Researcher: The target is a polymerase beta nucleotidyltransferase domain-containing protein from Pilibacter termitis, possibly just one domain of it. The site is a mostly helical patch, and the binder is a nanobody.

Target sequence: MVYTIEEIKEKVRPIAEKYEVPKIYIFGSYAKGQADSESDVDILYQKKGSKVIGFVKYEFQEELEKTLGLETDIITLESLNHEKNREHLPLFIGRVEHDKVLIYEK

Starting nanobody: QVQLVESGGGLVQAGGSLRLSCAASGSTGIIKLMGWYRQAPGKQRDFLAVISDTGSIDYADSVKGRFTISRDNAKNTAYLQMNSLKVEDTAVYYCAAKVGYSSPILYWGQGTQVTVSS

Backbone model:
Amino acid sequence: MVYTIEEIKEKVRPIAEKYEVPKIYIFGSYAKGQADSESDVDILYQKKGSKVIGFVKYEFQEELEKTLGLETDIITLESLNHEKNREHLPLFIGRVEHDKVLIYEK
Amino acid sequence: QVQLVESGGGLVQAGGSLRLSCAASGSTGIIKLMGWYRQAPGKQRDFLAVISDTGSIDYADSVKGRFTISRDNAKNTAYLQMNSLKVEDTAVYYCAAKVGYSSPILYWGQGTQVTVSS
């Protein structure tokens, strides 16, 4: 199964609202239109201002996976912008920044 | 019923280190999530760190880089290594656990006192 970006937006919206997440993007194969039936959904979200802290992170991720029927990789805007990550992972961060697609904004 | 018992608290000078342990019993399998909170006098209980059965971790910003959470799945035991301790880290430290990732019940330990003197 391969979702369109609009289908991902529709499925993610109620979860983003429930957990009060200010912004969600996708990146990786789905954002590039290169996903296949084996692809995970790569999700980048704003942790600051959300309920997605501590134990709730795992509940959030599990709910995303159940709703999408697919594995997810979730990372935060805060981790992407952290100085040590930018120093040690500039190519990865550059690709995420280039490829990301906004799918939810509060 | 899951029971959680913390140990390793005590008195330590600022700049020092302590290692807390939390042993879980009463579960029929590996506990999916184990973590730590703390509560200073007159304050609300604050999240510190959580670790999953697969090693996925989340830290509160206030302790990131100074505290390290780890676990031993065979023993259903979590650890909190606390380095570069400050007086403001003085609190009762509580272990917390969930049997499943979305379980409605969060189990708590009795707490262990950590006191950091200047």

Modeller: Numbering runs sequentially along each chain, with no antibody scheme. The target's helical F55 and Y58 offer aromatic surfaces beside G54, with K47, K57, E59, E62 and E65 supplying charges around them. All structures and binding changes here come from computer prediction rather than measurement.

Researcher: The first step is S to G at position 52, in the nanobody's CDR2. What happens?

Modeller: Predicted affinity falls sharply. S52 rests against target Y58, and with glycine the complex cannot be placed reliably. The lost side chain may matter in this setting. The starting design remains the running best.

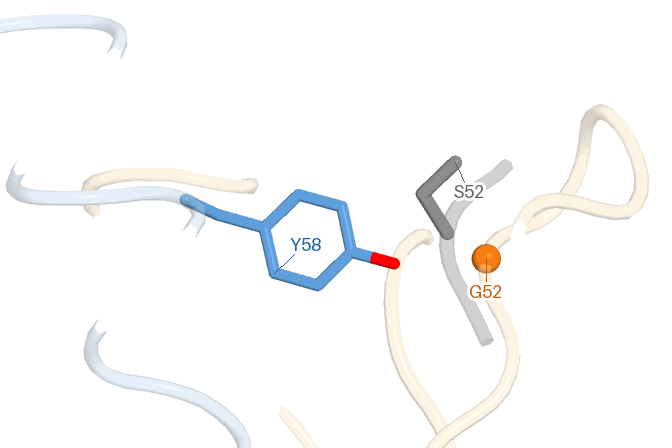
S to G at position 52 beside target Y58, with the old side chain gray, the new one orange and target residues blue. The close-ups each come from a single predicted structure, whose polar contacts are dashed; the text counts only contacts that most of the models share.

Researcher: What about D to P at position 58, with Y to R at position 101?

Modeller: Predicted binding is greatly reduced, and the arrangement becomes uncertain. Binder D58 forms a salt bridge with target K47 and a hydrogen bond to the backbone of G54, and proline can do neither. Binder Y101 lies against target Y58. Either edit could be responsible, and both are dropped.

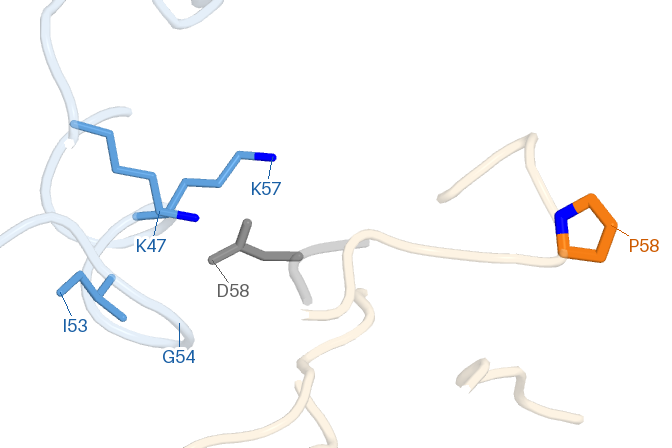
D to P at position 58, laid onto the earlier pose, near target K47, G54 and K57.

Researcher: And L to V at position 33, with L to M at position 106?

Modeller: Predicted binding is improved, and this becomes the running best. In CDR1, V33 touches target F55 and Y58 as leucine did, while M106 in CDR3 keeps the contact with F55. A shorter side chain and a more flexible one may fit these rings better, though the credit cannot be divided. The gain comes despite binder S56 losing its packing and side-chain hydrogen bond with Y58.

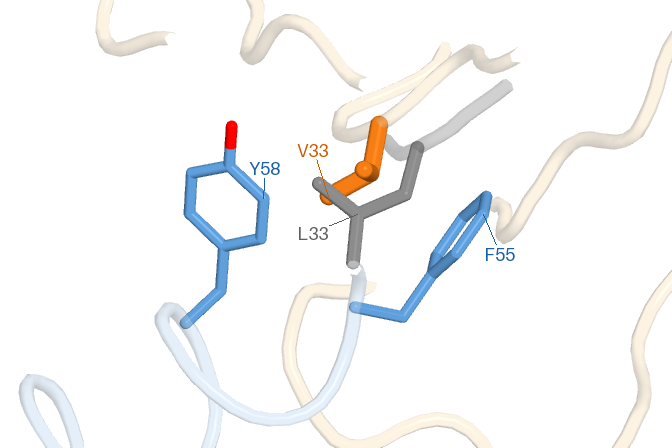
L to V at position 33 beside target F55 and Y58.

Researcher: How does Y to R at position 101 do alone?

Modeller: Predicted affinity drops steeply. Tyrosine's ring meets target Y58, whereas the arginine variant has no dependable placement. That aromatic contact seems important to this version of the binder, so tyrosine stays.

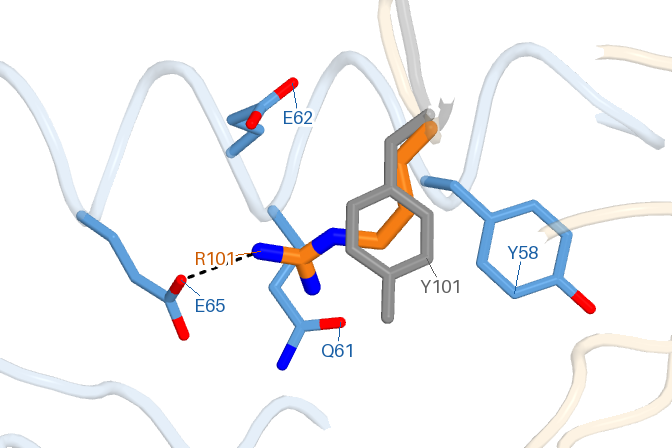
Y to R at position 101 near target Y58, Q61, E62 and E65.

Researcher: Next is D to N at position 53, with M to L at position 106.

Modeller: Predicted binding is reduced, so neither is kept. Binder position 53 has no lasting target contact either way, and both residues at 106 touch target F55. Methionine may fit better, but the lost charge at 53 could also matter.

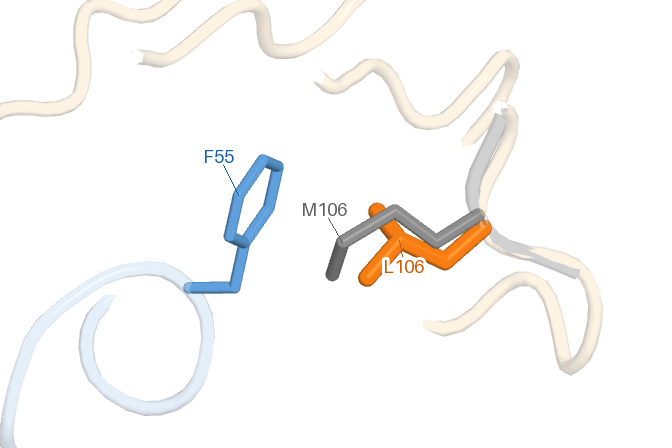
M to L at position 106 beside target F55.

Researcher: What of I to P at position 30, with M to Y at position 106?

Modeller: The pair brings a large fall in predicted affinity, with no trustworthy arrangement. Binder I30 makes no consistent contact, but proline could reshape CDR1. Tyrosine may also be too bulky where M106 meets target F55. Both are discarded.

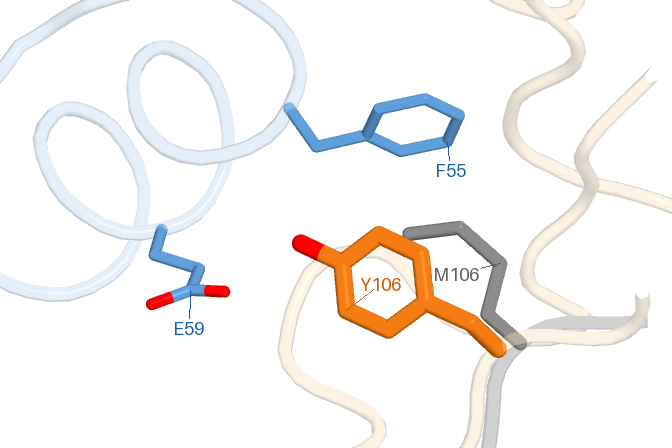
M to Y at position 106 near target F55 and E59.

Researcher: How about V to A at position 50, with K to T at position 98?

Modeller: Predicted binding is much reduced, and the placement is unclear. Binder V50 touches target G54, F55 and Y58, while K98 lies along F55 and forms a salt bridge with E59. Shortening both plausibly strips away packing and charge pairing, so the running best stands.

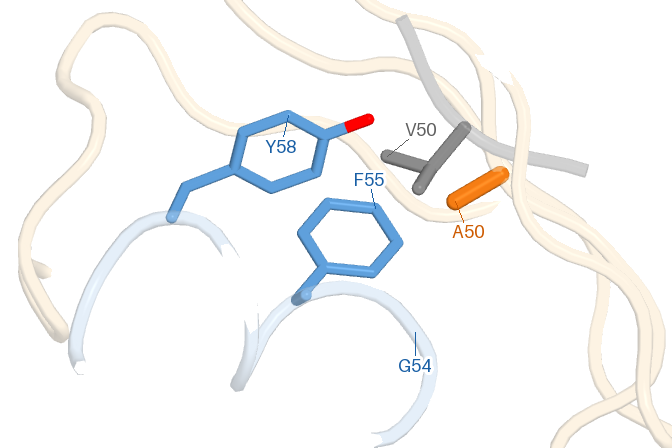
V to A at position 50 beside target G54, F55 and Y58.

Researcher: What does S to G at position 52 do on the current running best?

Modeller: Predicted binding is essentially unchanged. Serine's packing against target Y58 gives way to a hydrogen bond from the glycine backbone, perhaps an even trade. The edit is not kept, but its cost evidently differs now that V33 and M106 are present.

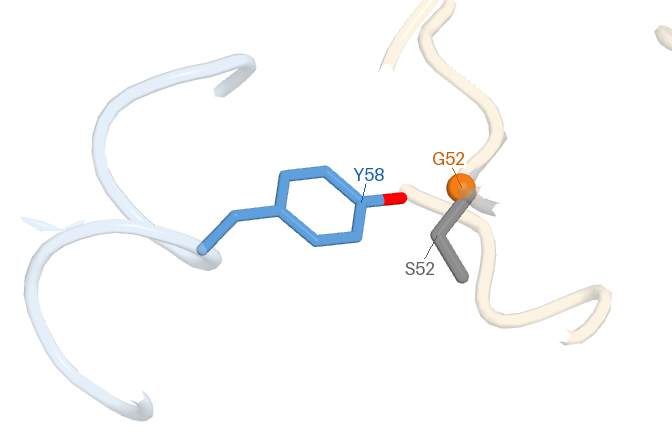
S to G at position 52 next to target Y58.

Researcher: Now take I to F at position 57, A to V at position 96 and Y to H at position 101.

Modeller: Predicted affinity falls a long way, and no reliable complex emerges. In the running best, the backbone of I57 hydrogen-bonds to target K57, A96 touches F55, and Y101 touches Y58. Crowding at 96 or a smaller ring at 101 might contribute. None carries forward.

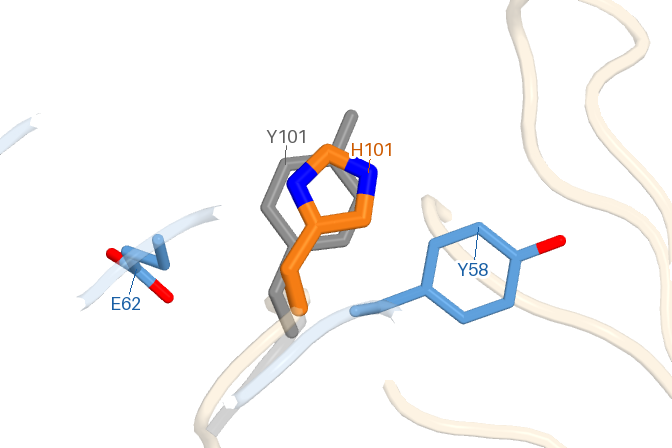
Y to H at position 101 near target Y58 and E62.

Researcher: And Y to L at position 101?

Modeller: Predicted binding is strongly reduced, with the docking left in doubt. Leucine lacks the flat ring that tyrosine presents to target Y58, which suggests that being hydrophobic is not enough here. Tyrosine is retained.

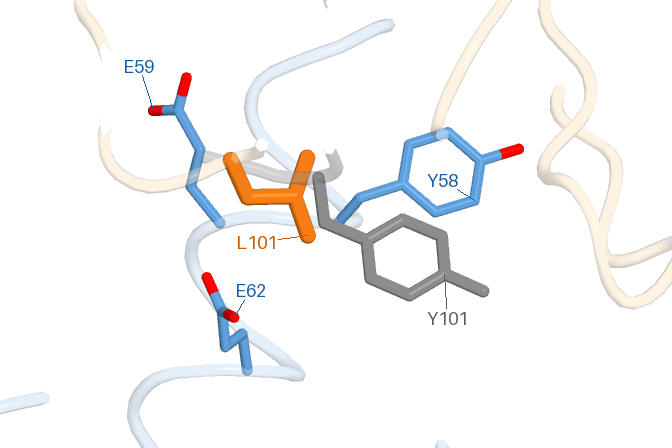
Y to L at position 101 near target Y58, E59 and E62.

Researcher: What follows from D to Y at position 58?

Modeller: A large drop in predicted affinity, and an unresolved placement. Tyrosine adds bulk and removes the negative charge that pairs with target K47. A compact carboxylate, also able to accept a hydrogen bond from the G54 backbone, probably suits this spot better. Binder D58 stays.

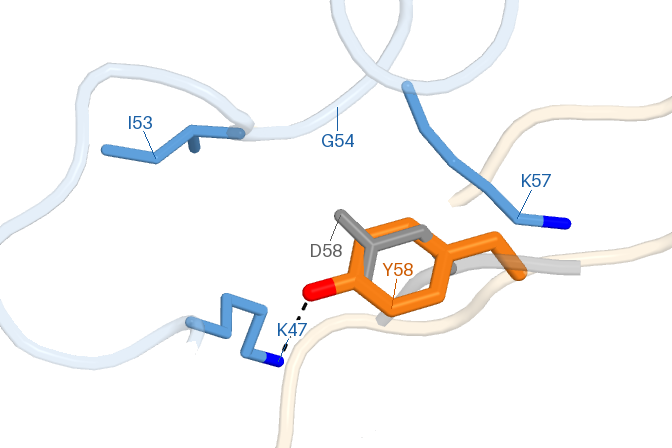
D to Y at position 58 near target K47, G54 and K57.

Researcher: What about V to W at position 33, with D to W at position 58?

Modeller: Predicted binding is heavily reduced, with no convincing fit. One tryptophan may crowd target F55 and Y58 where valine sat, and the other gives up the salt bridge to K47. Their effects cannot be separated, and both are dropped.

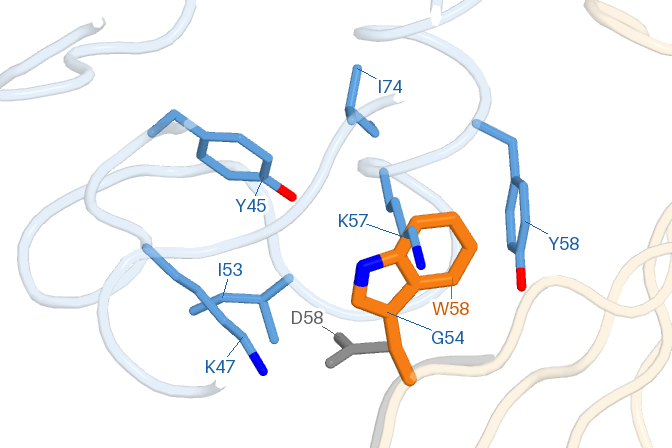
D to W at position 58, laid onto the earlier pose, near target K47, G54, K57 and Y58.

Researcher: Then I to Q at position 51, S to G at position 52 and S to Y at position 102?

Modeller: Predicted affinity falls steeply, and the binding geometry is uncertain. Binder I51 only grazes target Y58, S52 rests on it, and S102 hydrogen-bonds to E62. Glycine alone is tolerated on this running best, so the other edits or the combination are likelier causes. None is kept.

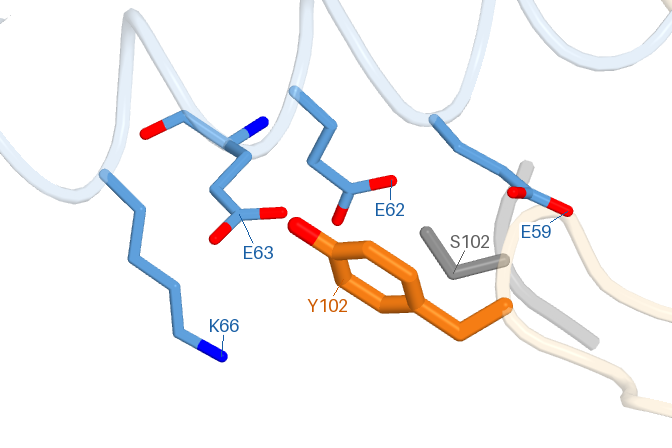
S to Y at position 102 near target E59, E62, E63 and K66.

Researcher: How does V to E at position 99, in CDR3, fare?

Modeller: Predicted affinity rises, making this the running best. Neither residue holds a contact with the target, so contacts do not explain the gain. An effect on the loop's shape is possible.

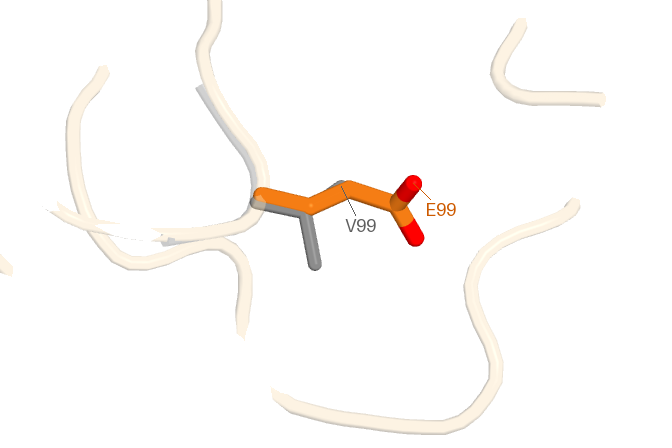
V to E at position 99, with no target residue close enough to draw.

Researcher: With E99 in place, what does Y to R at position 101 do?

Modeller: Predicted binding is greatly reduced. Yet arginine keeps tyrosine's contact with target Y58, lies against E62, hydrogen-bonds to Q61 and forms salt bridges with E62 and E65. These attractive contacts leave the loss unexplained, and the edit is set aside.

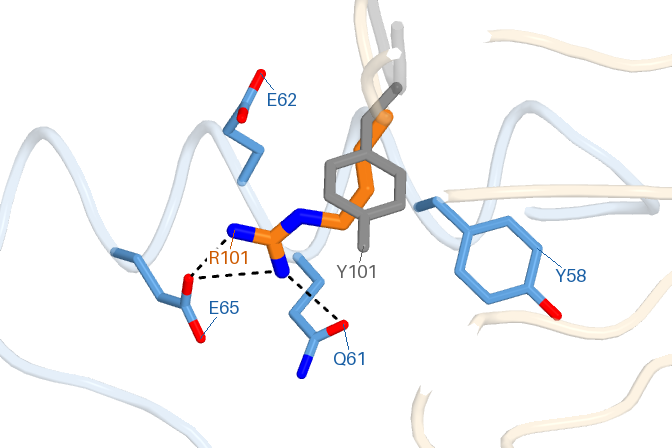
Y to R at position 101 among target Y58, Q61, E62 and E65.

Researcher: What about S to G at position 52, Y to R at position 101 and I to T at position 105 together?

Modeller: Predicted binding is improved, and all three join the running best. G52 loses serine's packing on target Y58 but keeps the backbone hydrogen bond serine now makes. R101 again reaches Y58, Q61, E62 and E65, while position 105 has no regular contact before or after. Arginine makes the same contacts as in the previous step, so G52, T105 or both presumably help the binder accommodate it.

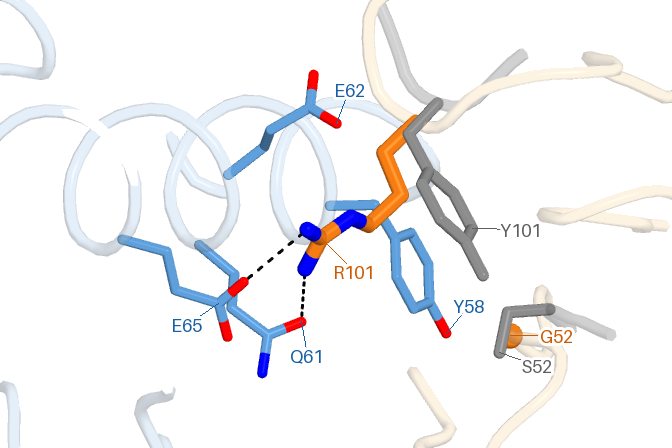
Y to R at position 101 and S to G at position 52, with target Y58, Q61, E62 and E65.

Researcher: Next come S to N at position 56, Y to F at position 59 and A to N at position 96.

Modeller: Predicted affinity falls sharply. N56 keeps the backbone bond to target Y58 and gains packing there, but loses serine's hydrogen bond to K57. Binder position 59 just brushes K47 either way. N96 still touches F55, placing a polar amide against a nonpolar ring. That or the lost bond may be costly, and all three are dropped.

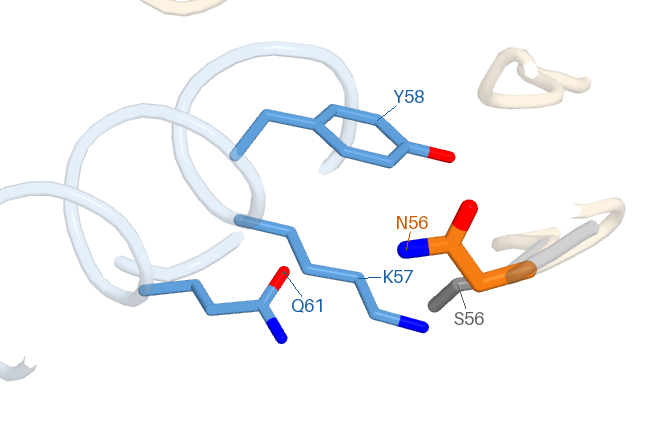
S to N at position 56 near target K57, Y58 and Q61.

Researcher: And G to D at position 35, with A to V at position 97?

Modeller: Predicted binding is far weaker, with no credible placement. Both original residues lie at the fringe of target F55. Larger side chains, especially a charged one, may disturb the close fit there or the nanobody's own packing. Neither is kept.

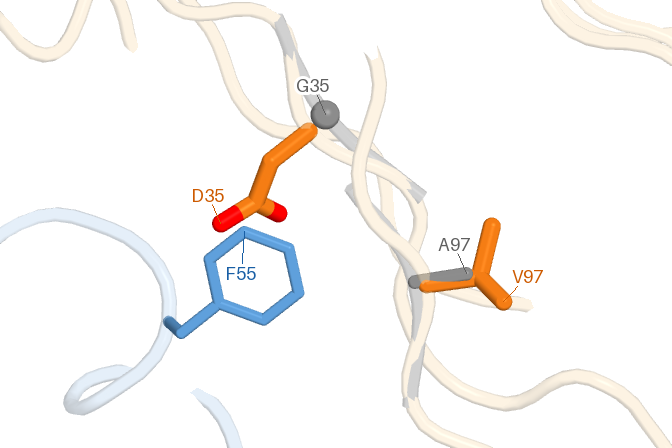
G to D at position 35 and A to V at position 97, laid onto the earlier pose, near target F55.

Researcher: Which design is best overall?

Modeller: The one carrying V33, G52, E99, R101, T105 and M106. Its predicted binding is greatly improved over the start, and its interface is modelled with confidence.

Final nanobody: QVQLVESGGGLVQAGGSLRLSCAASGSTGIIKVMGWYRQAPGKQRDFLAVIGDTGSIDYADSVKGRFTISRDNAKNTAYLQMNSLKVEDTAVYYCAAKEGRSSPTMYWGQGTQVTVSS

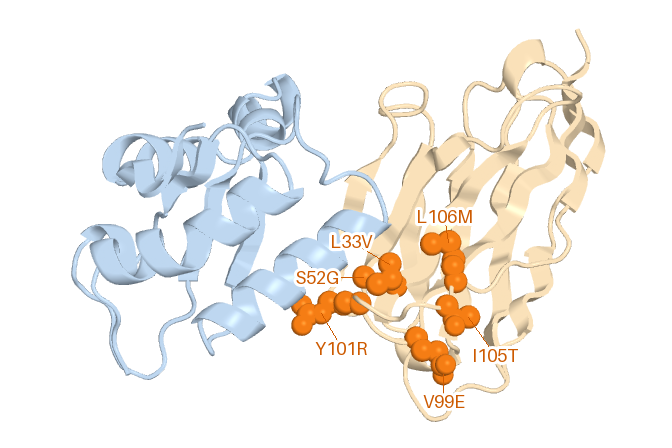
The final complex, with the target pale blue, the binder pale orange and side chains that differ from the start as orange spheres.

Researcher: So what does this target want from a binder?

Modeller: The predictions favor a close, largely nonpolar fit around target F55, supplied by binder V33, Y37, V50, A96, M106 and the stem of K98, with F47 against target I53 and G54. Target Y58 takes packing from V33, V50 and position 101, plus backbone hydrogen bonds from G52 and S56.

Around that core, they favor matched polar partners: binder D58 for target K47 and the G54 backbone, S56 and the I57 backbone for K57, K98 for E59, and S102 for E62. E99 helps without direct contact. Position 101 favors tyrosine unless G52 and T105 accompany arginine, which then pairs with the target's glutamates.

They argue against replacing the aspartate at 58, or putting leucine or an unaccompanied arginine at 101. Less certainly, because those edits come in groups, they discourage large or polar additions around target F55 and trimming binder V50 and K98.